Q: How does a binder satisfy a site that mixes aromatic rings, polar loops and positive charges? The target is a peptidase from Bacillales, and the starting design is a 75-residue minibinder.

Target: METQPYRYEAIFSLGHNCQVAAQLKRNGLRRQAGPWDWFNFASTADFCGMIRRRLEGFMQLEHLEIYGKSVNTYYVRDRQSTCLSFHDFKNTPDQPPLHDYAEFRERLDRRIARFNDCLASGQSVLLVRIIQHQQDAEAIYASIHETYANPHISMLFILHGEDSDIVELPSFAEDARLVRIPKGRTWEGDTEAWAAILSKIRLA

Starting design: MTEKEKVEMIKENLLEFGKKEGPEIYELVKEASEGELKTLEDAKKFMEELQHLLVGNEDLSNLYTSTFYNGSDED

Modelled complex:
């Protein structure tokens, strides 16, 4: 961790799961919602493909498949992107499944437009993603910088480790940071570790 | 849904989870379902303890959040 704050005009979660958006919010760094929040989108290749399309076709109704449910929501797969939704489609007893798709679509479209506009604008942006393998970082970095002609996009990649250490890992680029942190005991991850790695980051 | 109906659905989801995880976890979940899981608070506490046992289990994390975290947030 450097001693000087890093300032960004925008910060977005890239997933792969809900932990990033939750921790950005807990640390006062989630001023606005992004289109990747609250999904589980683990496949690096499919995620990079969706980045290159600027989310065109993401979560289109004709591609959605219901494969389960909880008390509150249906479990939905986007068969084309492989993205999973656990939190977007309410399980309401007297309503057909996906009865709330129109509201979901409007909300998602606003978030997609905001994300795309922000990344294309030349603003300083930080993108944060939990990755399963260290090599995924280069693929994701390439997909972002091939898609958006904004030299001020920085990325923070998070890996989960088995021990209690926070480890700064070697990076392939000046604007990419890789950190391994403890998994934590809940879905939110290790709140102290997240606070430590985010402590020098500020929203302008 | 009533609290009792919600708890019964949670038990069903946990038993399905346990079957996928293996016999040790399945027996743990089955025992809890037969005895201690009576309220939503009981279920929440049980799943939190199960998360501590199965650190980093994404299927369990998704089940927990889809059951107890239900907020869409502001744009």
């Amino acid at each position: 961790m450097e001693t000087q704050p890093y300032r960004y005009e925008a910060i977005f979660s890239l997933g792969h799961n809900c932990q990033v958006a939750a921790q950005l919010k807990r640390n006062g760094l989630r001023r606005q919602a992004g289109p990747w929040d609250w999904f589980n989108f683990a496949s690096t290749a499919d995620f990079c493909g969706m980045i290159r399309r600027r989310l065109e076709g993401f979560m289109q109704l004709e591609h959605l498949e219901i494969y389960g449910k909880s008390v509150n929501t249906y479990y939905v797969r986007d068969r084309q992107s492989t993205c999973l939704s656990f939190h977007d489609f309410k399980n309401t007893p007297d309503q057909p499944p996906l009865h709330d798709y129109a509201e979901f679509r409007e909300r998602l479209d606003r978030r997609i437009a905001r994300f795309n506009d922000c990344l294309a604008s030349g603003q300083s942006v930080l993108l944060v993603r939990i990755i399963q393998h260290q090599q995924d970082a280069e693929a994701i970095y390439a997909s972002i910088h091939e898609t958006y002609a904004n030299p001020h996009i920085s990325m923070l990649f998070i890996l989960h480790g088995e021990d209690s250490d926070i480890v700064e890992l070697p990076s392939f680029a000046e604007d990419a940071r890789l950190v391994r942190i403890p998994k934590g005991r809940t879905w939110e991850g290790d709140t102290e570790a997240w606070a430590a790695i985010l402590s020098k980051i500020r929203l302008a | 849904m009533t609290e009792k109906e919600k708890v019964e659905m949670i038990k069903e989801n946990l038993l399905e989870f346990g079957k996928k995880e293996g016999p040790e976890i399945y027996e743990l979940v089955k025992e809890a379902s037969e005895g201690e899981l009576k309220t939503l608070e009981d279920a929440k506490k049980f799943m939190e303890e199960l998360q501590h046992l199965l650190v980093g289990n994404e299927d369990l994390s998704n089940l927990y959040t889809s059951t107890f975290y239900n907020g869409s947030d502001e744009d």

A: It has to cover hydrophobic surface while finding partners for the polar groups it buries. All structures and outcomes here are predicted, not measured. Substituted residues are the binder's, and the partners they touch are the target's.

Q: The first trial is Val55Pro, in a loop where valine rests against target Lys183. What happens?

A: The variant is predicted to bind better and becomes the working design. Proline only grazes Lys183 and Gly184, so the benefit may come from stiffening the loop.

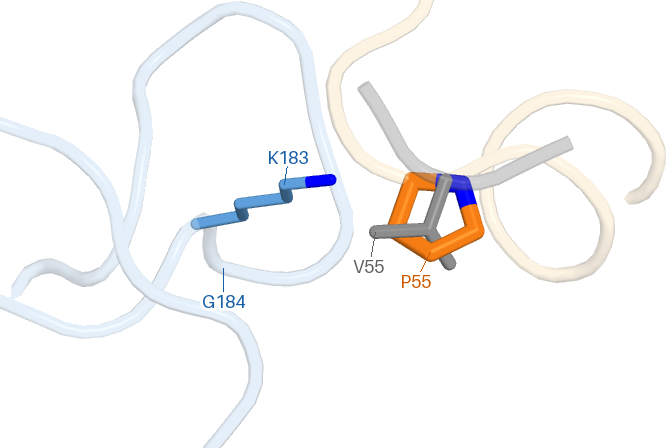
Val55Pro near target Lys183 and Gly184, with the old side chain gray, the new one orange and target residues blue. Only one of the repeated predictions is pictured each time, with dashes for its possible hydrogen bonds; the text goes by what most predictions agree on, which may be fewer bonds.

Q: And Gly71Pro, at a loop position with no lasting target contact?

A: The modelled interface improves, and the substitution stays. Proline lies against Trp38 and His87, while binder Ser66 gains a backbone hydrogen bond to Asn72. The ring probably supplies both packing and rigidity.

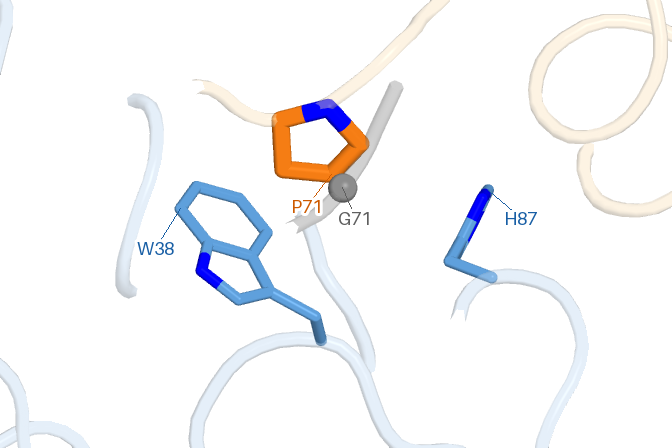
Gly71Pro beside target Trp38 and His87.

Q: Glu58, in helix 4, hydrogen-bonds to His16, Asn17 and Asn40. What does Glu58Asp do?

A: Predicted binding is about the same, so glutamate remains. The shorter acid reaches His16 and Asn17, which apparently suffices.

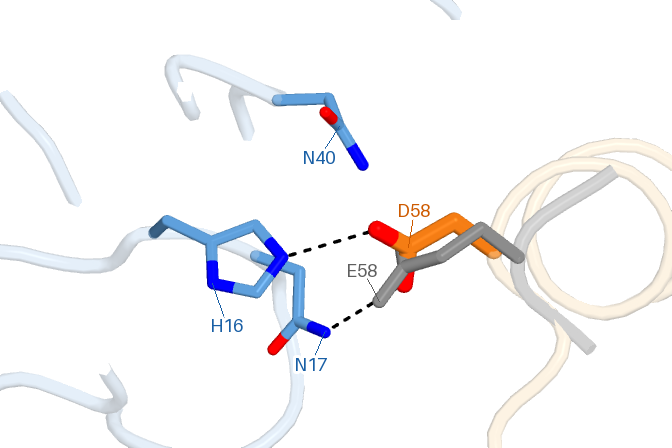
Glu58Asp with target His16, Asn17 and Asn40.

Q: Next is Pro55Leu + Asn62Asp + Tyr69Ala + Asp75Arg. Pro55 grazes Lys183 and Gly184, helix 4's Asn62 touches Phe86, loop residue Tyr69 meets Trp187, and terminal Asp75 forms salt bridges with Arg110, Arg111 and Arg114.

A: This set is predicted to bind far worse and is dropped. Leu55 touches Arg185, Asp62 adds a hydrogen bond to Asn40, and Ala69 still meets Trp187. Arg75 loses the salt bridges and sits near Arg110. Repulsion is plausible, though no single substitution can be blamed.

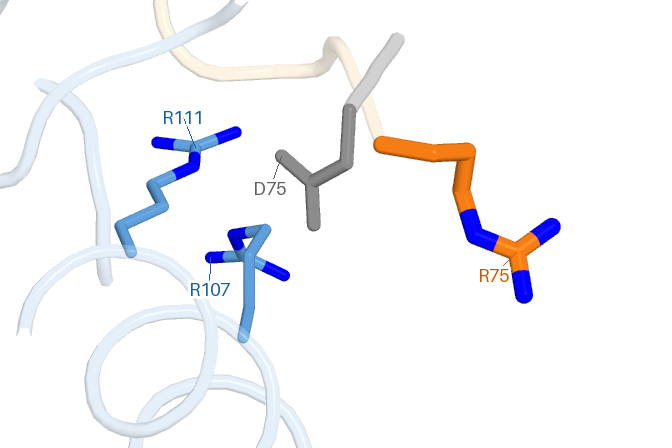
Asp75Arg near target Arg107 and Arg111, with the old binder overlaid on the new pose.

Q: What about Asp73Trp, replacing a loop acid paired with Arg30?

A: The modelled interface deteriorates, so aspartate stays. Tryptophan hydrogen-bonds to the His87 backbone and, through its own backbone, to Arg111. The salt bridge disappears, as does binder Ser66's bond to Asn72, perhaps because the bulky ring shifts the chain.

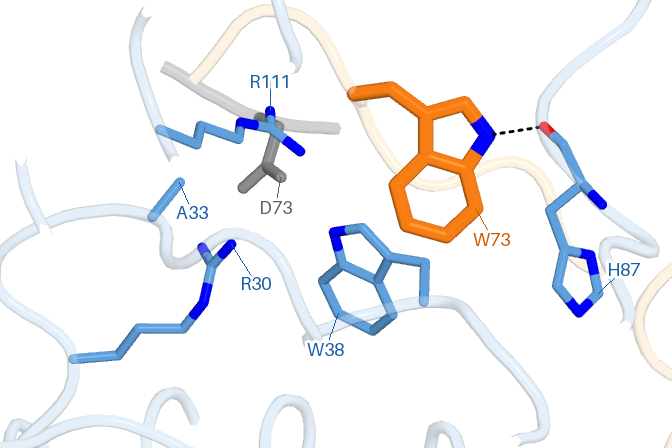
Asp73Trp among target Arg30, Trp38, His87 and Arg111.

Q: His52, in helix 3, leans on Arg185. How does His52Ala fare?

A: Predicted binding hardly changes, and histidine is retained. Alanine only brushes Arg185, suggesting that this contact contributes little.

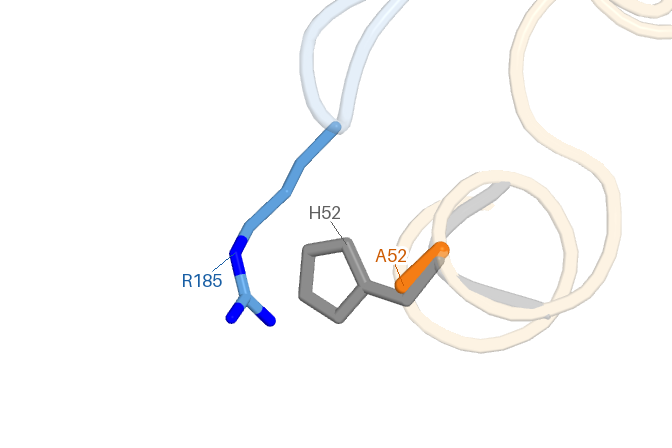
His52Ala beside target Arg185.

Q: And Asp75Tyr, at the acid bridging Arg110, Arg111 and Arg114?

A: The modelled interface holds level, leaving the working design unchanged. Tyrosine lies against Arg31 and Gln32, and its backbone bonds to Arg114. These contacts may compensate, or the terminal salt bridges may be worth little.

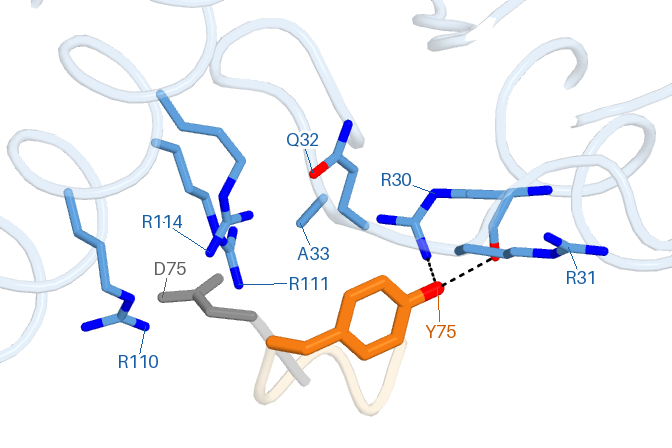
Asp75Tyr with target Arg31, Gln32, Arg110, Arg111 and Arg114.

Q: Tyr64Phe + Ser66Glu alters helix 4. Tyr64 rests on Trp187. Ser66 touches and hydrogen-bonds to target Tyr75, while its backbone bonds to Ser70 and Asn72. What follows?

A: The pair is predicted to bind far worse and is discarded. No reliable binding geometry emerges, so new contacts cannot be read. Glutamate may be too large for serine's place, but losing the tyrosine hydroxyl could also matter.

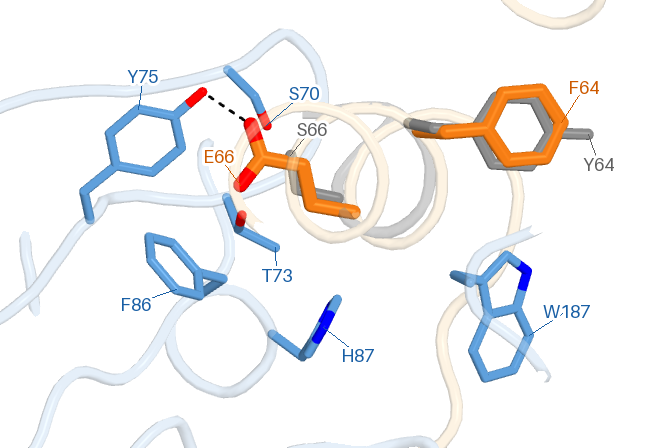
Tyr64Phe + Ser66Glu with target Ser70, Tyr75, Phe86 and Trp187.

Q: What of Met9Leu + Glu58Asp? Met9, in helix 1, touches Lys69, Ser70 and Val71, and Glu58 bonds to His16, Asn17 and Asn40.

A: This variant is predicted to bind better, and both substitutions enter the working design. The partners are unchanged, so contacts don't explain it. Since Glu58Asp alone is neutral, leucine probably helps, possibly by steadying its helix.

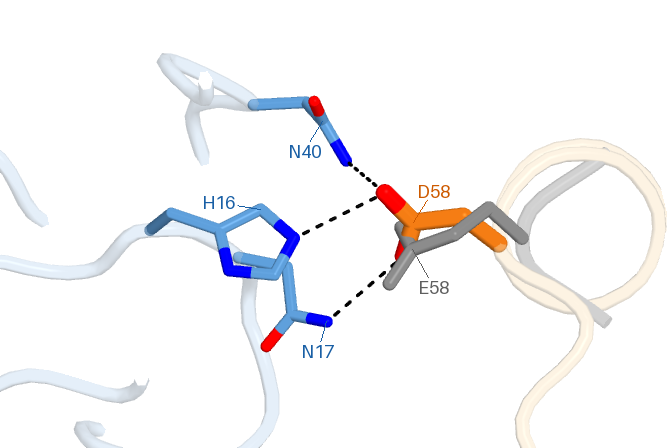
Glu58Asp facing target His16, Asn17 and Asn40.

Q: Now Asn13Leu + Tyr69Glu. Asn13, in helix 1, hydrogen-bonds to the backbone of target Lys69, and Tyr69 lies against Trp38 and Trp187.

A: The modelled interface deteriorates, and neither is kept. Leu13 merely skims Lys69 and Ser70, and Glu69 retains only Trp187. Binder Thr67 gains Val71, but Leu9 loses Lys69 and Ser70, and Asp58 loses Asn40. These scattered losses may add up.

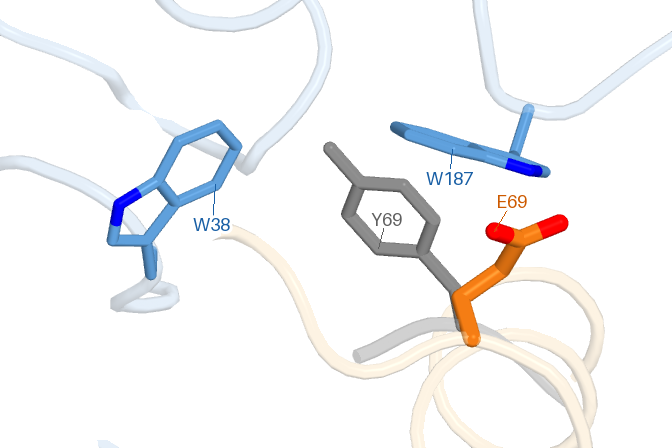
Tyr69Glu near target Trp38 and Trp187.

Q: How about Thr67Asn + Tyr69Glu? That replaces the same tyrosine and helix 4's Thr67, whose backbone bonds to Asn72.

A: Predicted binding is essentially unchanged, so the working design stands. Asn67 keeps that bond, touches Ser70 and Val71, and bonds to Val71's backbone. This may offset Glu69 losing Trp38 and binder Gln51 losing Thr186.

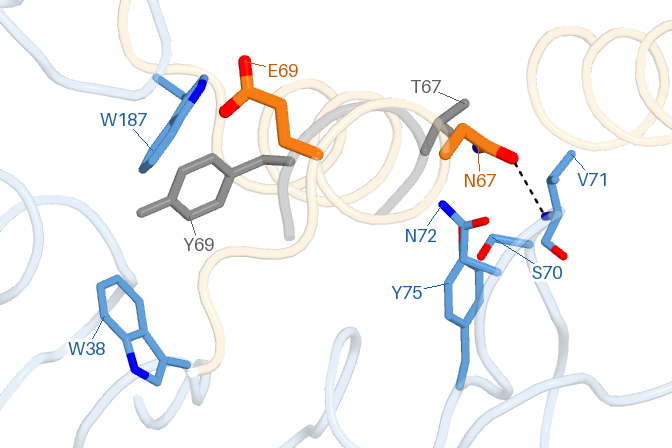
Thr67Asn + Tyr69Glu with target Trp38, Ser70, Val71, Asn72 and Trp187.

Q: Asp73 now pairs with Arg111. What does Asp73Asn do?

A: It makes little difference to the modelled interface and is not adopted. Asparagine trades the salt bridge for contact with Arg107, so negative charge seems dispensable here.

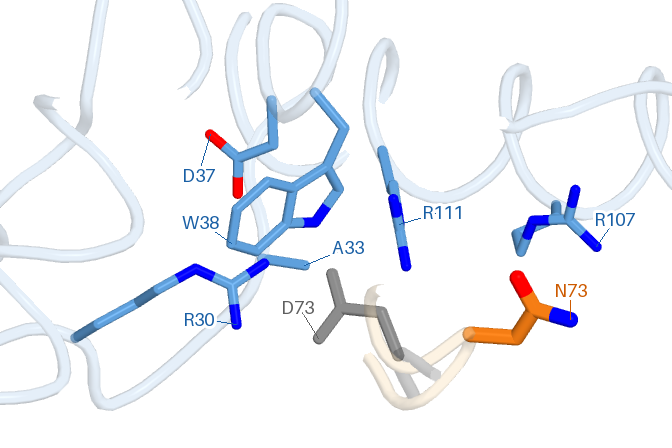
Asp73Asn among target Arg30, Trp38, Arg107 and Arg111.

Q: And Asn13Met + Asp73Lys, replacing the partners of target Lys69 and Arg111?

A: The variant is predicted to bind far worse and is set aside. Met13 touches Ser70 and Tyr75, while Lys73 finds no stable partner. Binder Leu9 loses Lys69 and Ser70, and His52 loses a hydrogen bond to Arg185. The target's arginines may repel lysine, though methionine's effect cannot be separated.

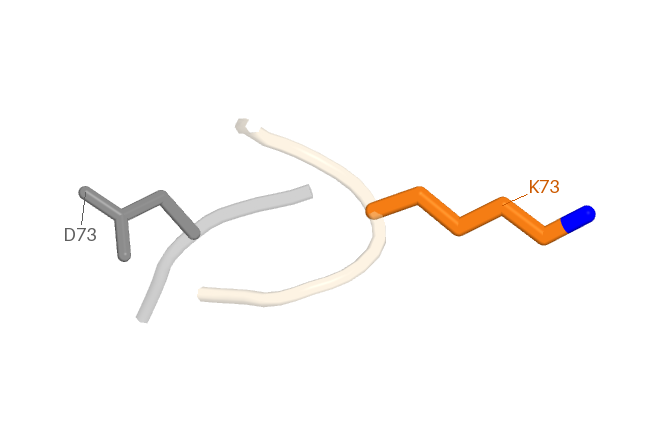
Asp73Lys, with the old binder overlaid on the new pose and no target residue near enough to draw.

Q: Consider Ile10Phe + Tyr64Leu + Tyr69Met + Asp75Glu. Helix 1's Ile10 touches Val71, both tyrosines touch Trp187, Tyr69 also meets Trp38, and Asp75 pairs with Arg110 and Arg111.

A: The modelled interface deteriorates sharply, and none is kept. Phe10 loses Val71, Leu64 scarcely reaches Trp187, Met69 loses Trp38, and binder Ser66 loses its Asn72 bond. Glu75 still forms salt bridges, with Arg110 and Arg114, so lost packing is the likelier cause.

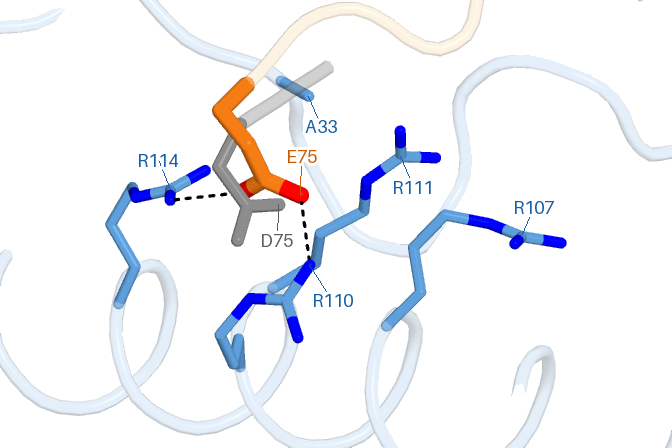
Asp75Glu near target Ala33, Arg110, Arg111 and Arg114.

Q: Asn62 sits against Phe86. What comes of Asn62Val?

A: It is predicted to bind worse, so asparagine stays. Valine still touches Phe86, but binder Asp58 loses its Asn40 bond. A beta-branched side chain may suit this helix poorly.

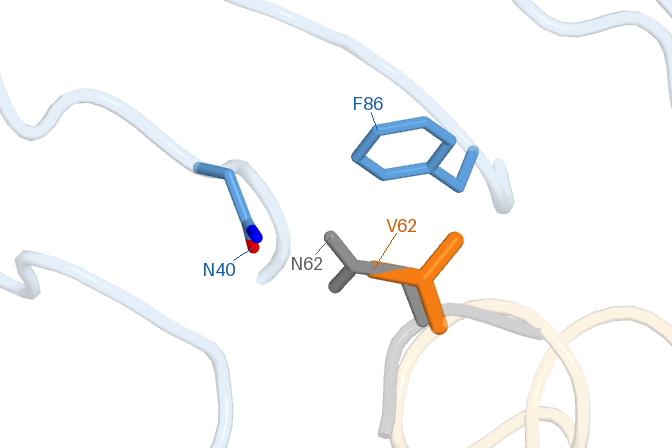
Asn62Val with target Asn40 and Phe86.

Q: What about Asn13Leu + Thr67Asn + Tyr69Glu + Ser72Ala? Asn13 bonds to target Lys69, Thr67 bonds to Asn72, Tyr69 touches both tryptophans, and loop residue Ser72 has no consistent partner.

A: The modelled interface improves, and all four are carried forward. Leu13 makes only glancing contact, Asn67 again engages Ser70, Val71 and Asn72, and Glu69 hydrogen-bonds to Trp187 despite nearby target Glu188. Ala72 settles against Trp38, and binder Thr65 and Asn70 gain contacts with His87. Alanine may restore the Trp38 packing that leaves with tyrosine, but no trial isolates it.

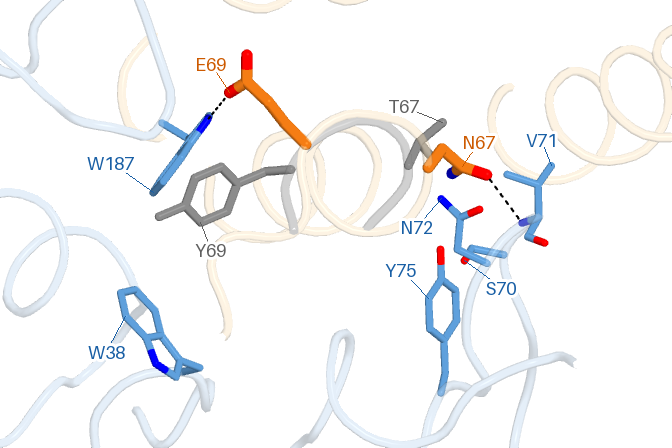
Thr67Asn + Tyr69Glu beside target Trp38, Ser70, Val71, Asn72 and Trp187.

Q: And Asn67Gln, lengthening the residue that engages Ser70, Val71 and Asn72?

A: Glutamine is predicted to bind worse and is not adopted. It keeps those contacts and adds a hydrogen bond to target Tyr75. Binder Ala72 gains His87, but Thr65 loses its packing there and Pro71 loses Trp187. The extra length may displace these neighbors.

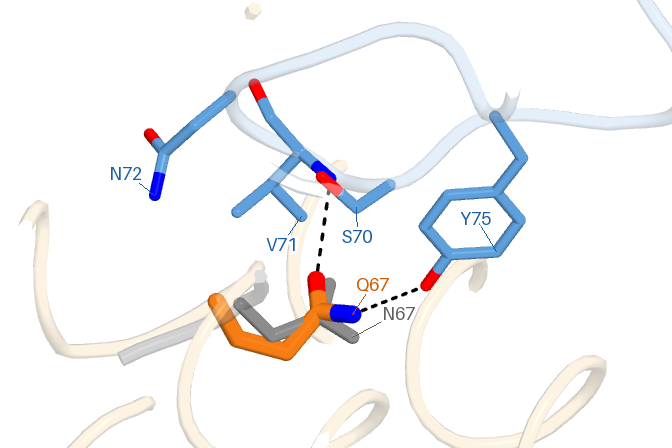
Asn67Gln with target Ser70, Val71, Asn72 and Tyr75.

Q: Which design is best overall?

A: The one carrying Met9Leu + Asn13Leu + Val55Pro + Glu58Asp + Thr67Asn + Tyr69Glu + Gly71Pro + Ser72Ala. It is predicted to bind far better than the start, with a confidently modelled interface.

Final design: MTEKEKVELIKELLLEFGKKEGPEIYELVKEASEGELKTLEDAKKFMEELQHLLPGNDDLSNLYTSNFENPADED

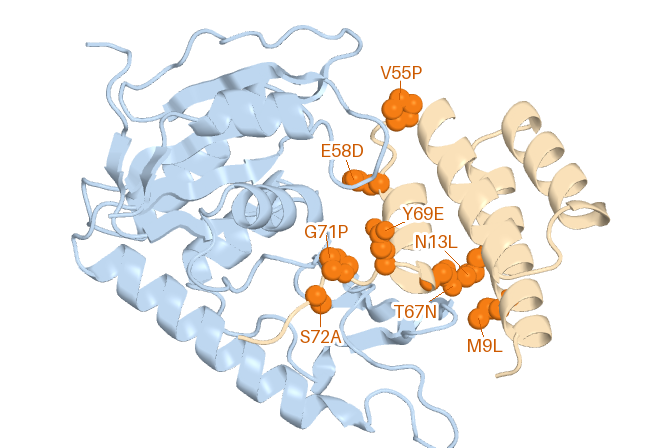
The final complex, with the target pale blue, the binder pale orange and side chains that differ from the start as orange spheres.

Q: So what does this target want from a binder?

A: The predictions favor an interface built on helix 4 and the following loop. Binder Ser61, Tyr64 and Thr65 cover target Trp187, Pro71 fits against Cys18, Trp38, His87 and Trp187, and Ala72 meets Trp38. Compact polar residues suit the surroundings: Asn62 beside Phe86, and Ser66 and Asn67 along the target loop from Ser70 to Asn72. Either acid serves at binder position 58, facing His16 and Asn17. Proline is favored at 55, and aliphatic residues at 9 and 10 cover Val71.

Acids at binder positions 73 and 75 complement the target's arginines, although asparagine and tyrosine, respectively, are tolerated. The predictions disfavor tryptophan at 73, valine at 62 and glutamine at 67. On the evidence of combined substitutions only, they also caution against positive charge at 73 or 75 and against replacing Tyr64 or Ser66.